# Fitting a minibinder to a bacterial Impact N-terminal domain

The surface covered by this binder is mostly helical, with loops and strands at its margins. It belongs to a bacterial Impact N-terminal domain-containing protein, and it combines exposed nonpolar side chains with basic residues and a glycine-rich turn. The binder has 63 residues, forming two helices joined by an acidic loop. All structures and binding effects described here are computational predictions that experiments would have to confirm.

Target sequence: MNYIDTIYTDTLEVKQSKFIAYLTPYADFEKILMKLKQEYPKARHFVVAYRYLNKYEQIVEYSSDDGEPKGTSGKPSLFVLQGANLINTAVIVVRYFGGTKLGPGGLVRAYSDAINLSLQKAKLLEYKKEVEVDIRFEYSNIRMVEYECEELSIEIVQKSFDSQSLYKLRASKEGMDLFFKKMSRLVEVV

Starting binder: DRDRDRDREIKEAIRNAFIAIFNAILAALREARERGDDDDYDDDEEGDQLLFQLFQAMEAFMQ

Structure prediction before any mutation:
Amino acid sequence: MNYIDTIYTDTLEVKQSKFIAYLTPYADFEKILMKLKQEYPKARHFVVAYRYLNKYEQIVEYSSDDGEPKGTSGKPSLFVLQGANLINTAVIVVRYFGGTKLGPGGLVRAYSDAINLSLQKAKLLEYKKEVEVDIRFEYSNIRMVEYECEELSIEIVQKSFDSQSLYKLRASKEGMDLFFKKMSRLVEVV
Amino acid sequence: DRDRDRDREIKEAIRNAFIAIFNAILAALREARERGDDDDYDDDEEGDQLLFQLFQAMEAFMQ
Repeated sequence: MNYIDTIYTDTLEVKQSKFIAYLTPYADFEKILMKLKQEYPKARHFVVAYRYLNKYEQIVEYSSDDGEPKGTSGKPSLFVLQGANLINTAVIVVRYFGGTKLGPGGLVRAYSDAINLSLQKAKLLEYKKEVEVDIRFEYSNIRMVEYECEELSIEIVQKSFDSQSLYKLRASKEGMDLFFKKMSRLVEVV
Repeated sequence: DRDRDRDREIKEAIRNAFIAIFNAILAALREARERGDDDDYDDDEEGDQLLFQLFQAMEAFMQ
């Protein structure tokens, strides 16, 4: 799964209509949509699609044609997000000056092409679910624990010390599983 | 259940195939436009009909 960490935009012009695609992190979607409606007060269509993970790690999808003929814009836009395996991402396509009418297939192509232009600029980042685990271990093992964390790209978020060392670790599930495979005899999960 | 898991996997594989075909048609239409001149974009009615028919078939299958 992929995500983006910033907004990307590009414009397709077809038969005097502009299709302005905005790819944004889903977290910014409502803010960006509100801003675009203020920026383009005469635009007739703000076509929307998004894909995000809820708190149960389930994919939630949405699309809206926003006054375009049913199935010609929202669903094709969602389809582009699915094809790029994008998560936690929204797209808004503003159709400005809806000049000469396009047929249903022309709309599908125009919306898809506009979004793909924006995707060509996008740096897609690999989504990795991170987990946090608290571990306790003897002071004599600090060097080994820190060495393995560095080797496995595990973040040490917090260090505390009482009768033993107490670390909060953050990593992907895969990285954490590898860490415990190597270190299970030396550390205790709190 | 195992049958529901298999059906889900088959639907996902078919959806991915539709996505690949759709993107291939878009790429072919883009390449044809570049060879034929940029002003032909709006005259690709046959390609547009293929895209729409493919998309409708995908939606019907995914129901």

At the start, binder I19, F22, F55 and M58 gather around target F79, while binder L26, Y41, D48 and L51 meet target R109. Each mutant is built on, and compared with, the baseline, meaning the best design so far.

## 1. I19Y and D42R

Swapping in I19Y and D42R leaves the calculation essentially indifferent. On helix 1, tyrosine keeps isoleucine's contacts with target F79 and Q82, reaches G83 and hydrogen-bonds to Q82. In the binder loop, however, position 42 lets go of target K15, and Y41 loses a backbone hydrogen bond to target R109. Gains and losses may cancel, and the starting design remains the baseline.

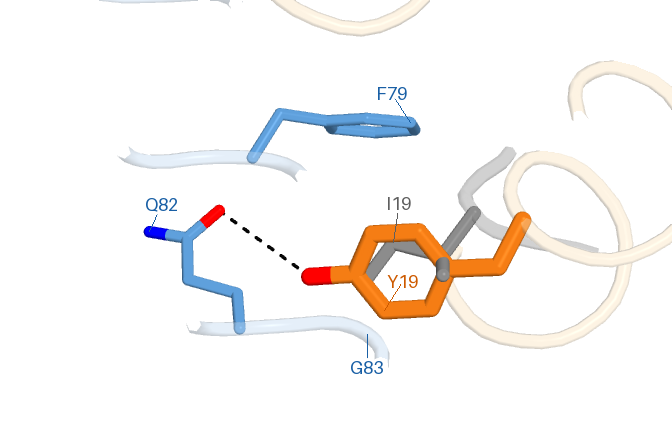
I19Y beside target F79, Q82 and G83, with the old side chain gray, the new one orange and target residues blue. Only one of the repeated predictions is pictured each time, with dashes for its possible hydrogen bonds; the discussion ignores those that don't recur across predictions.

## 2. D48N and F55M

The helix 2 swaps D48N and F55M are strongly favored by the calculation. Asparagine trades aspartate's salt bridge with target R109 for a hydrogen bond and packing against it. Methionine retains target K75, P76 and F79 and adds V108, perhaps because a flexible chain follows this surface better than a ring. Binder N23 also gains a hydrogen bond to the backbone of target F79. Neither swap can be credited alone, and both enter the baseline.

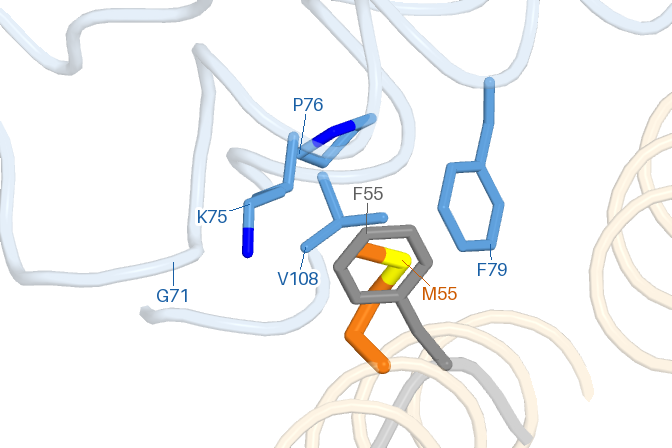
F55M among target G71, K75, P76, F79 and V108.

## 3. L29Y and L51E

The mutant carrying L29Y and L51E is heavily disfavored and is set aside. In the baseline, both leucines lie against target R109. The mutant cannot be placed reliably on the target, so no new contacts explain the result. Putting polar groups where the leucines sit is a plausible cost, but either swap could be responsible.

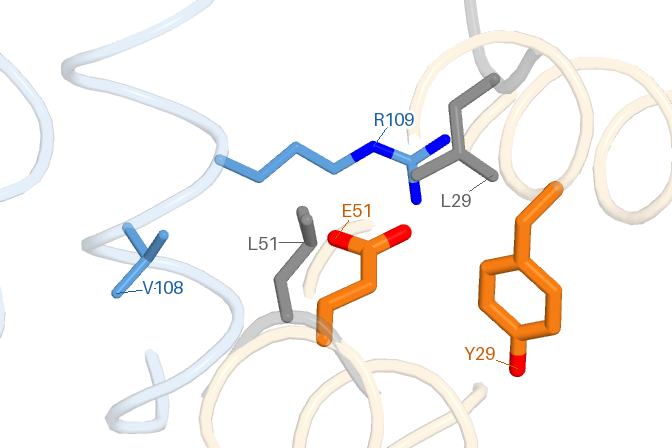
L51E and L29Y with target V108 and R109.

## 4. D40E

D40E makes no appreciable difference to the calculation. This loop aspartate only grazes target K15 and R109, whereas glutamate forms a backbone hydrogen bond with R109, as does binder L29. The swap keeps the charge, and the added bonds bring no evident benefit, so D40 stays.

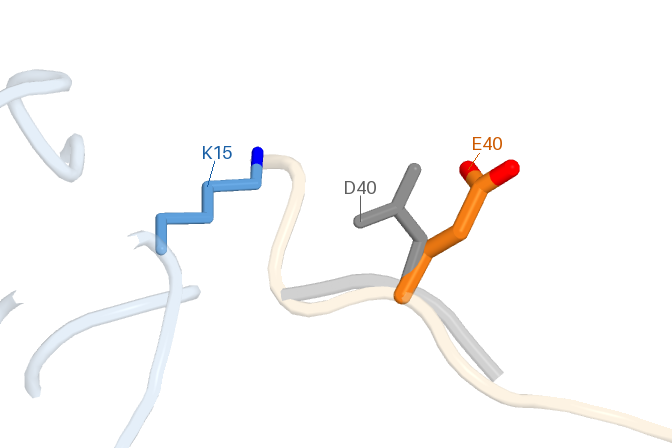
D40E near target K15.

## 5. F22L and L26P

With F22L and L26P, the calculation disfavors the design by a wide margin. Binder F22 spans target P76, F79, V108 and S112, of which leucine keeps only F79. Proline still touches target S112, but it lacks a backbone NH and may distort helix 1. Lost packing and helix strain could both contribute, and neither swap is kept.

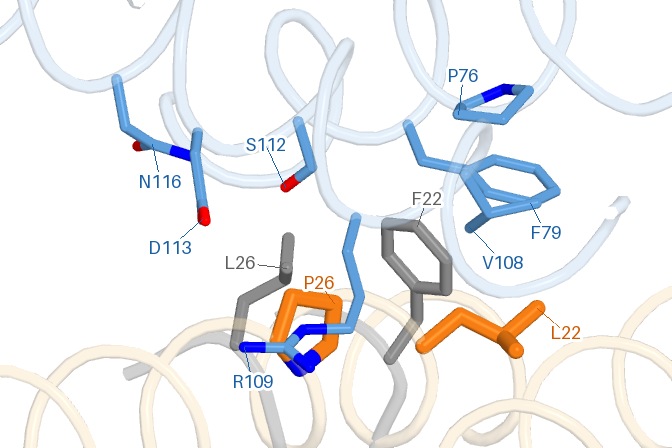
F22L and L26P facing target P76, F79, V108, R109 and S112.

## 6. L51F and E59N

Together, L51F and E59N are disfavored, leaving the baseline as it is. Phenylalanine touches target V108 as well as R109, while binder N48 stops packing against R109. Farther along helix 2, asparagine replaces a salt bridge to target K75 with a hydrogen bond and packing. Binder D42 also loses its salt bridge to target K15. The cost may come from crowding, lost charge pairing or both.

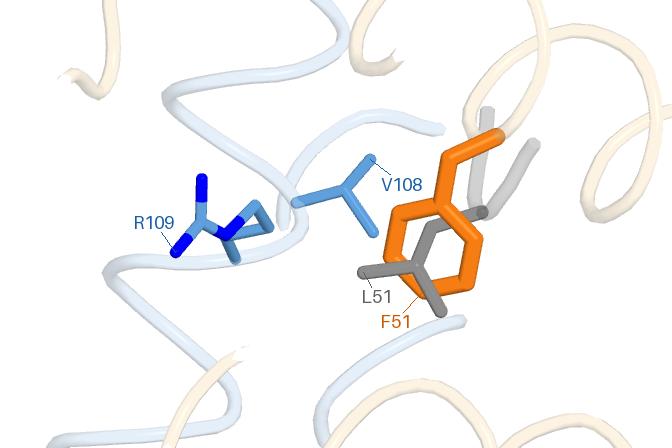
L51F next to target V108 and R109.

## 7. L26F

On its own, L26F is strongly disfavored by the calculation. Leucine rests on target S112, and the ring extends from there to D113 and N116. Despite that wider reach, binder N48 again loses its packing on target R109. A reasonable inference is that bulk on this part of helix 1 disturbs the neighboring fit. The baseline keeps L26.

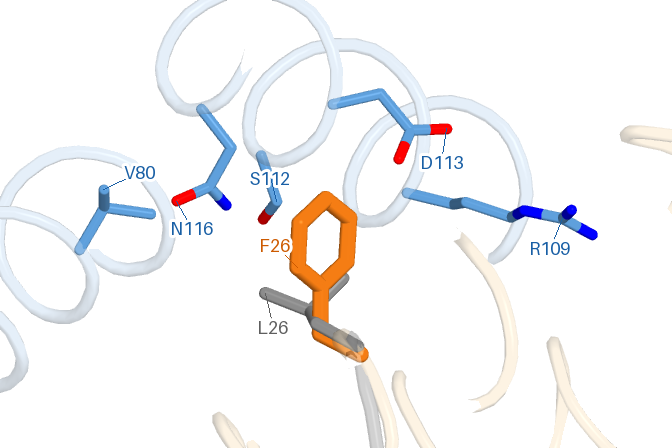
L26F with target V80, R109, S112, D113 and N116.

## 8. I19V and F61A

The pair I19V and F61A comes out about level with the baseline and is not adopted. Valine is one carbon smaller than isoleucine, yet still meets target F79 and Q82. Position 61, near the end of helix 2, has no persistent target contact as either residue. Both trims appear tolerable because they remove little from the interface.

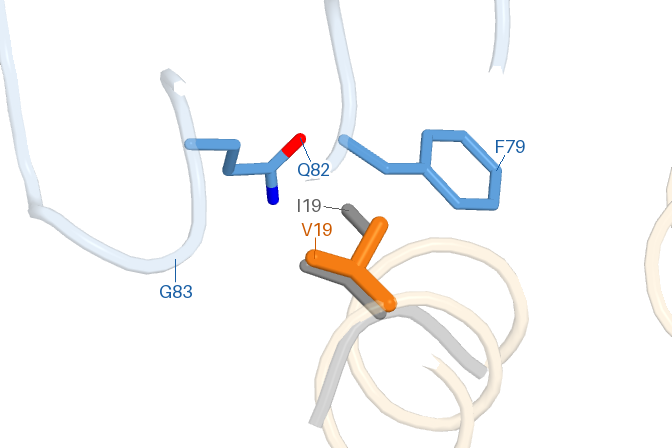
I19V beside target F79, Q82 and G83.

## 9. I19V and F52W

Combining I19V with F52W is favored by the calculation, and both swaps carry forward. In the baseline, binder F52 touches target P104; the larger tryptophan reaches T72 and V108 too. Valine again preserves the contacts with target F79 and Q82. The broader indole ring is a plausible explanation, although F52W is not tested alone and valine may contribute.

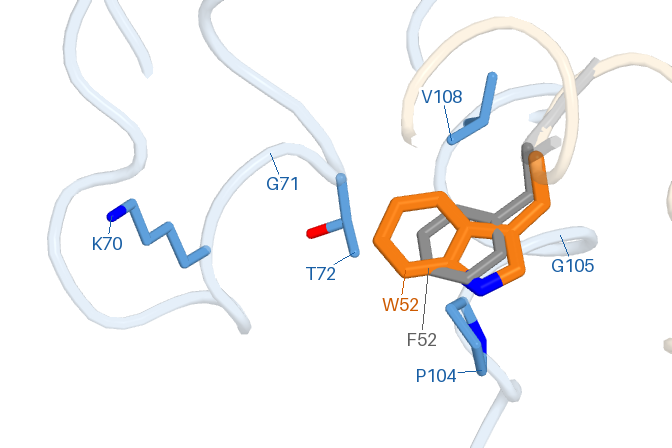
F52W among target K70, G71, T72, P104, G105 and V108.

## 10. N16M

N16M is neither favored nor disfavored. The helix 1 asparagine hydrogen-bonds to target Q82, while methionine finds no lasting partner. That bond seems to contribute little, perhaps because water can satisfy the same groups. N16 remains in the baseline.

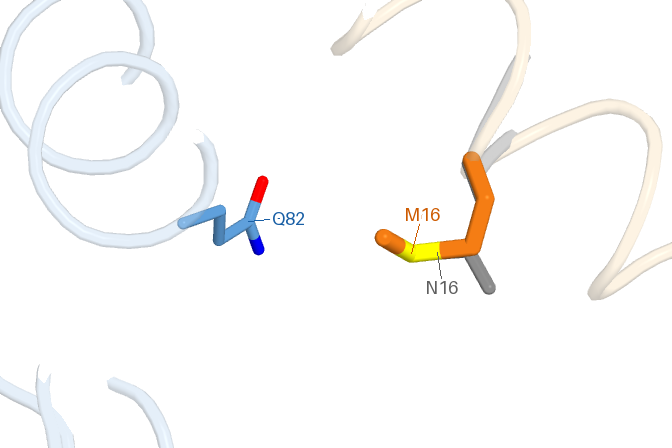
N16M near target Q82.

## 11. M58Y

The single swap M58Y is favored and joins the baseline. Methionine contacts target F79, whereas tyrosine lies against both F79 and K75. Binder W52 also picks up target G71. An aromatic ring probably suits this spot on helix 2 because it can pack with both a phenyl ring and the hydrocarbon stretch of a lysine.

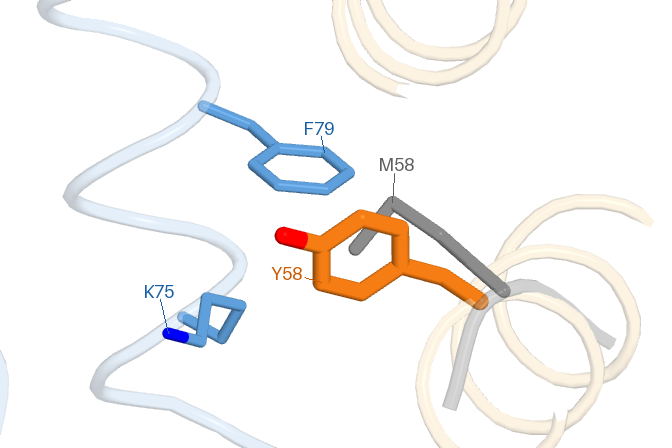
M58Y alongside target K75 and F79.

## 12. L26K

Introducing L26K gives a mutant that the calculation disfavors. Where leucine simply packs against target S112, lysine hydrogen-bonds to it and forms a salt bridge with D113. Elsewhere on helix 1, binder R15, N16 and V19 all lose contacts with target Q82. As with phenylalanine, a longer reach seems to come at the expense of the fit elsewhere, and leucine is retained.

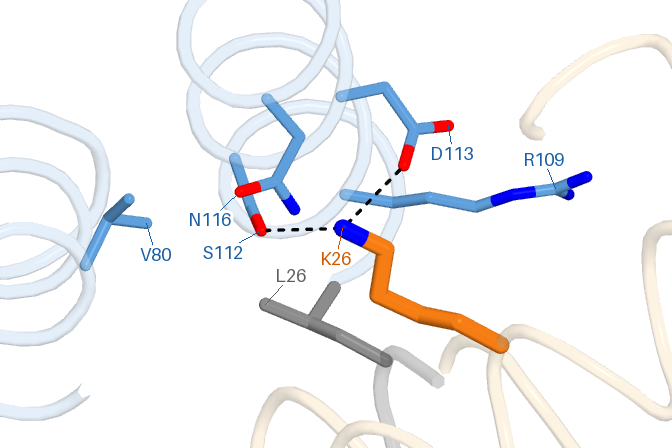
L26K with target V80, R109, S112, D113 and N116.

## 13. L29W

L29W is disfavored relative to the baseline and is dropped. Tryptophan leans on target R109 just as leucine does, gaining no new partner, while binder N48 loses its packing there. The large ring may disturb how this arginine sits between the binder's helices.

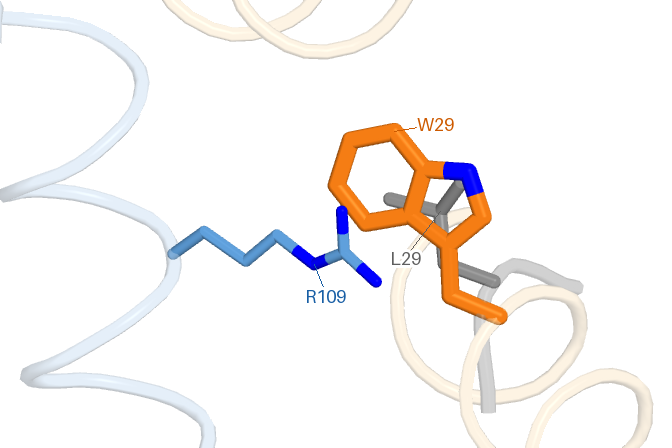
L29W against target R109.

## 14. R30E and A60R

After R30E and A60R, the calculation shows no real preference, so the baseline stands. Binder R30 only brushes target N116 and Q120, and glutamate only brushes Q120. Position 60 makes no sustained contact before or after. These sites are probably too peripheral for their charge to matter much.

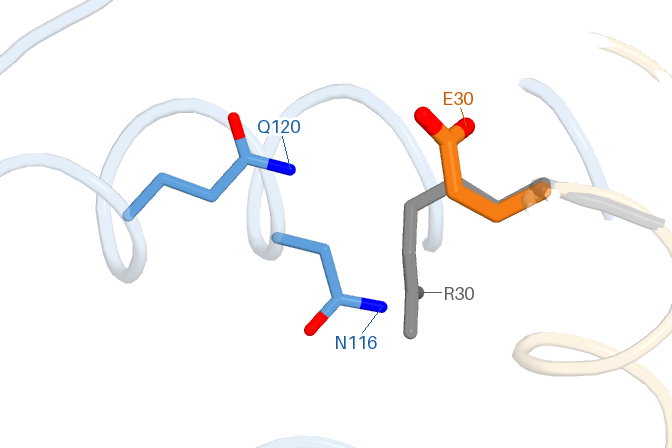
R30E near target N116 and Q120.

## 15. N48L and L51W

The swaps N48L and L51W are sharply disfavored, and neither is retained. Position 48 gives up target G105 and R109, including the hydrogen bond, and touches P104 instead. Tryptophan at 51 keeps target V108 but leaves R109 for K75, P76, F79 and a hydrogen bond to the G71 backbone. The binder appears to shift, and its new contacts seemingly cannot make up for releasing target R109 at both positions.

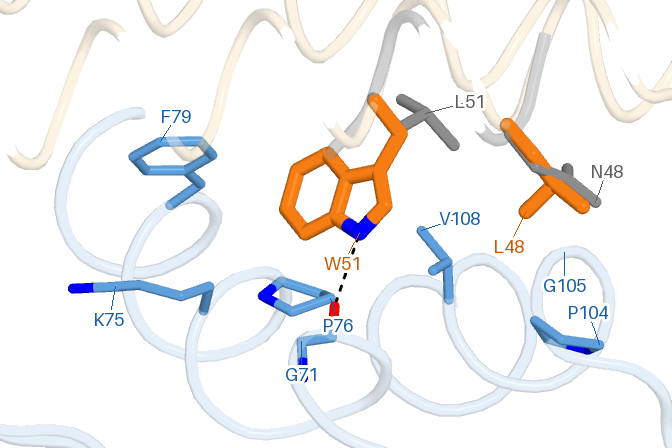
L51W and N48L, with the old binder overlaid on the new pose, near target G71, K75, P76, F79, P104, G105 and V108.

## 16. R15T and L29I

Making R15T and L29I leaves the computed outcome about the same, and the baseline is unchanged. Binder R15 has a salt bridge to target E61 and a hydrogen bond to Q82, while threonine scarcely reaches Q82. Isoleucine preserves leucine's contact with target R109. The result suggests that these polar links are dispensable and that position 29 accepts a similarly sized aliphatic residue, though the effects could offset each other.

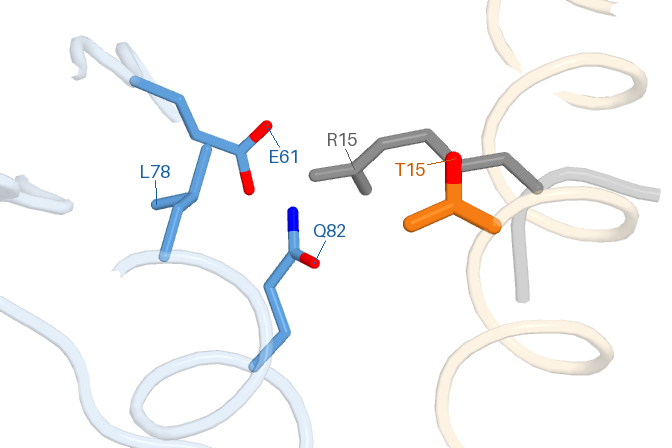
R15T with target E61, L78 and Q82.

## What this target wants from a binder

The best design overall is mutant 11, which carries I19V, D48N, F52W, F55M and M58Y. The calculation strongly favors it over the start and predicts its interface with confidence.

Final binder: DRDRDRDREIKEAIRNAFVAIFNAILAALREARERGDDDDYDDDEEGNQLLWQLMQAYEAFMQ

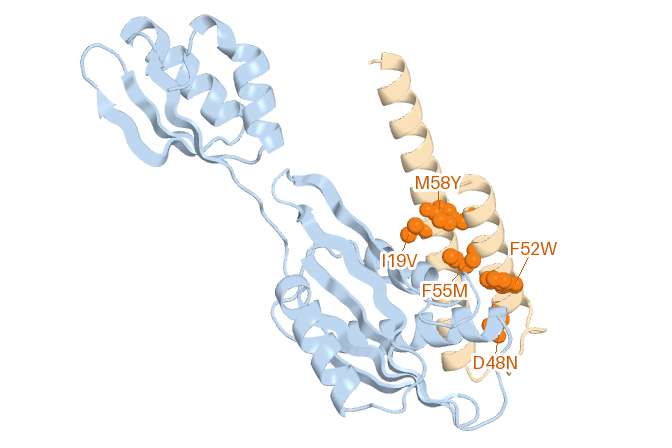
The final complex, with the target pale blue, the binder pale orange and side chains that differ from the start as orange spheres.

The predictions favor broad nonpolar coverage of target P76, F79 and V108, supplied by aromatic F22, flexible M55 and a branched aliphatic residue at binder position 19. Large rings extend this patch, with binder W52 over target T72 and P104, and binder Y58 against target K75 and F79.

Around target R109 and S112, they favor moderate size: leucines at binder positions 26, 29 and 51, with N48 both packing against and hydrogen-bonding to R109. That packing disappears in several disfavored mutants. The binder loop completes the modelled interface, with Y41 hydrogen-bonding to target D113 and D43 to the backbone of target G105 and G106, though no swap tests either residue.

The predictions argue against phenylalanine or lysine at binder position 26 and tryptophan at 29. Paired swaps also caution against shrinking F22, placing proline in helix 1, making position 48 nonpolar, or putting a ring or an acid at 51. Peripheral swaps change little, and an added contact is no assurance of better predicted binding, especially when it unsettles the existing fit.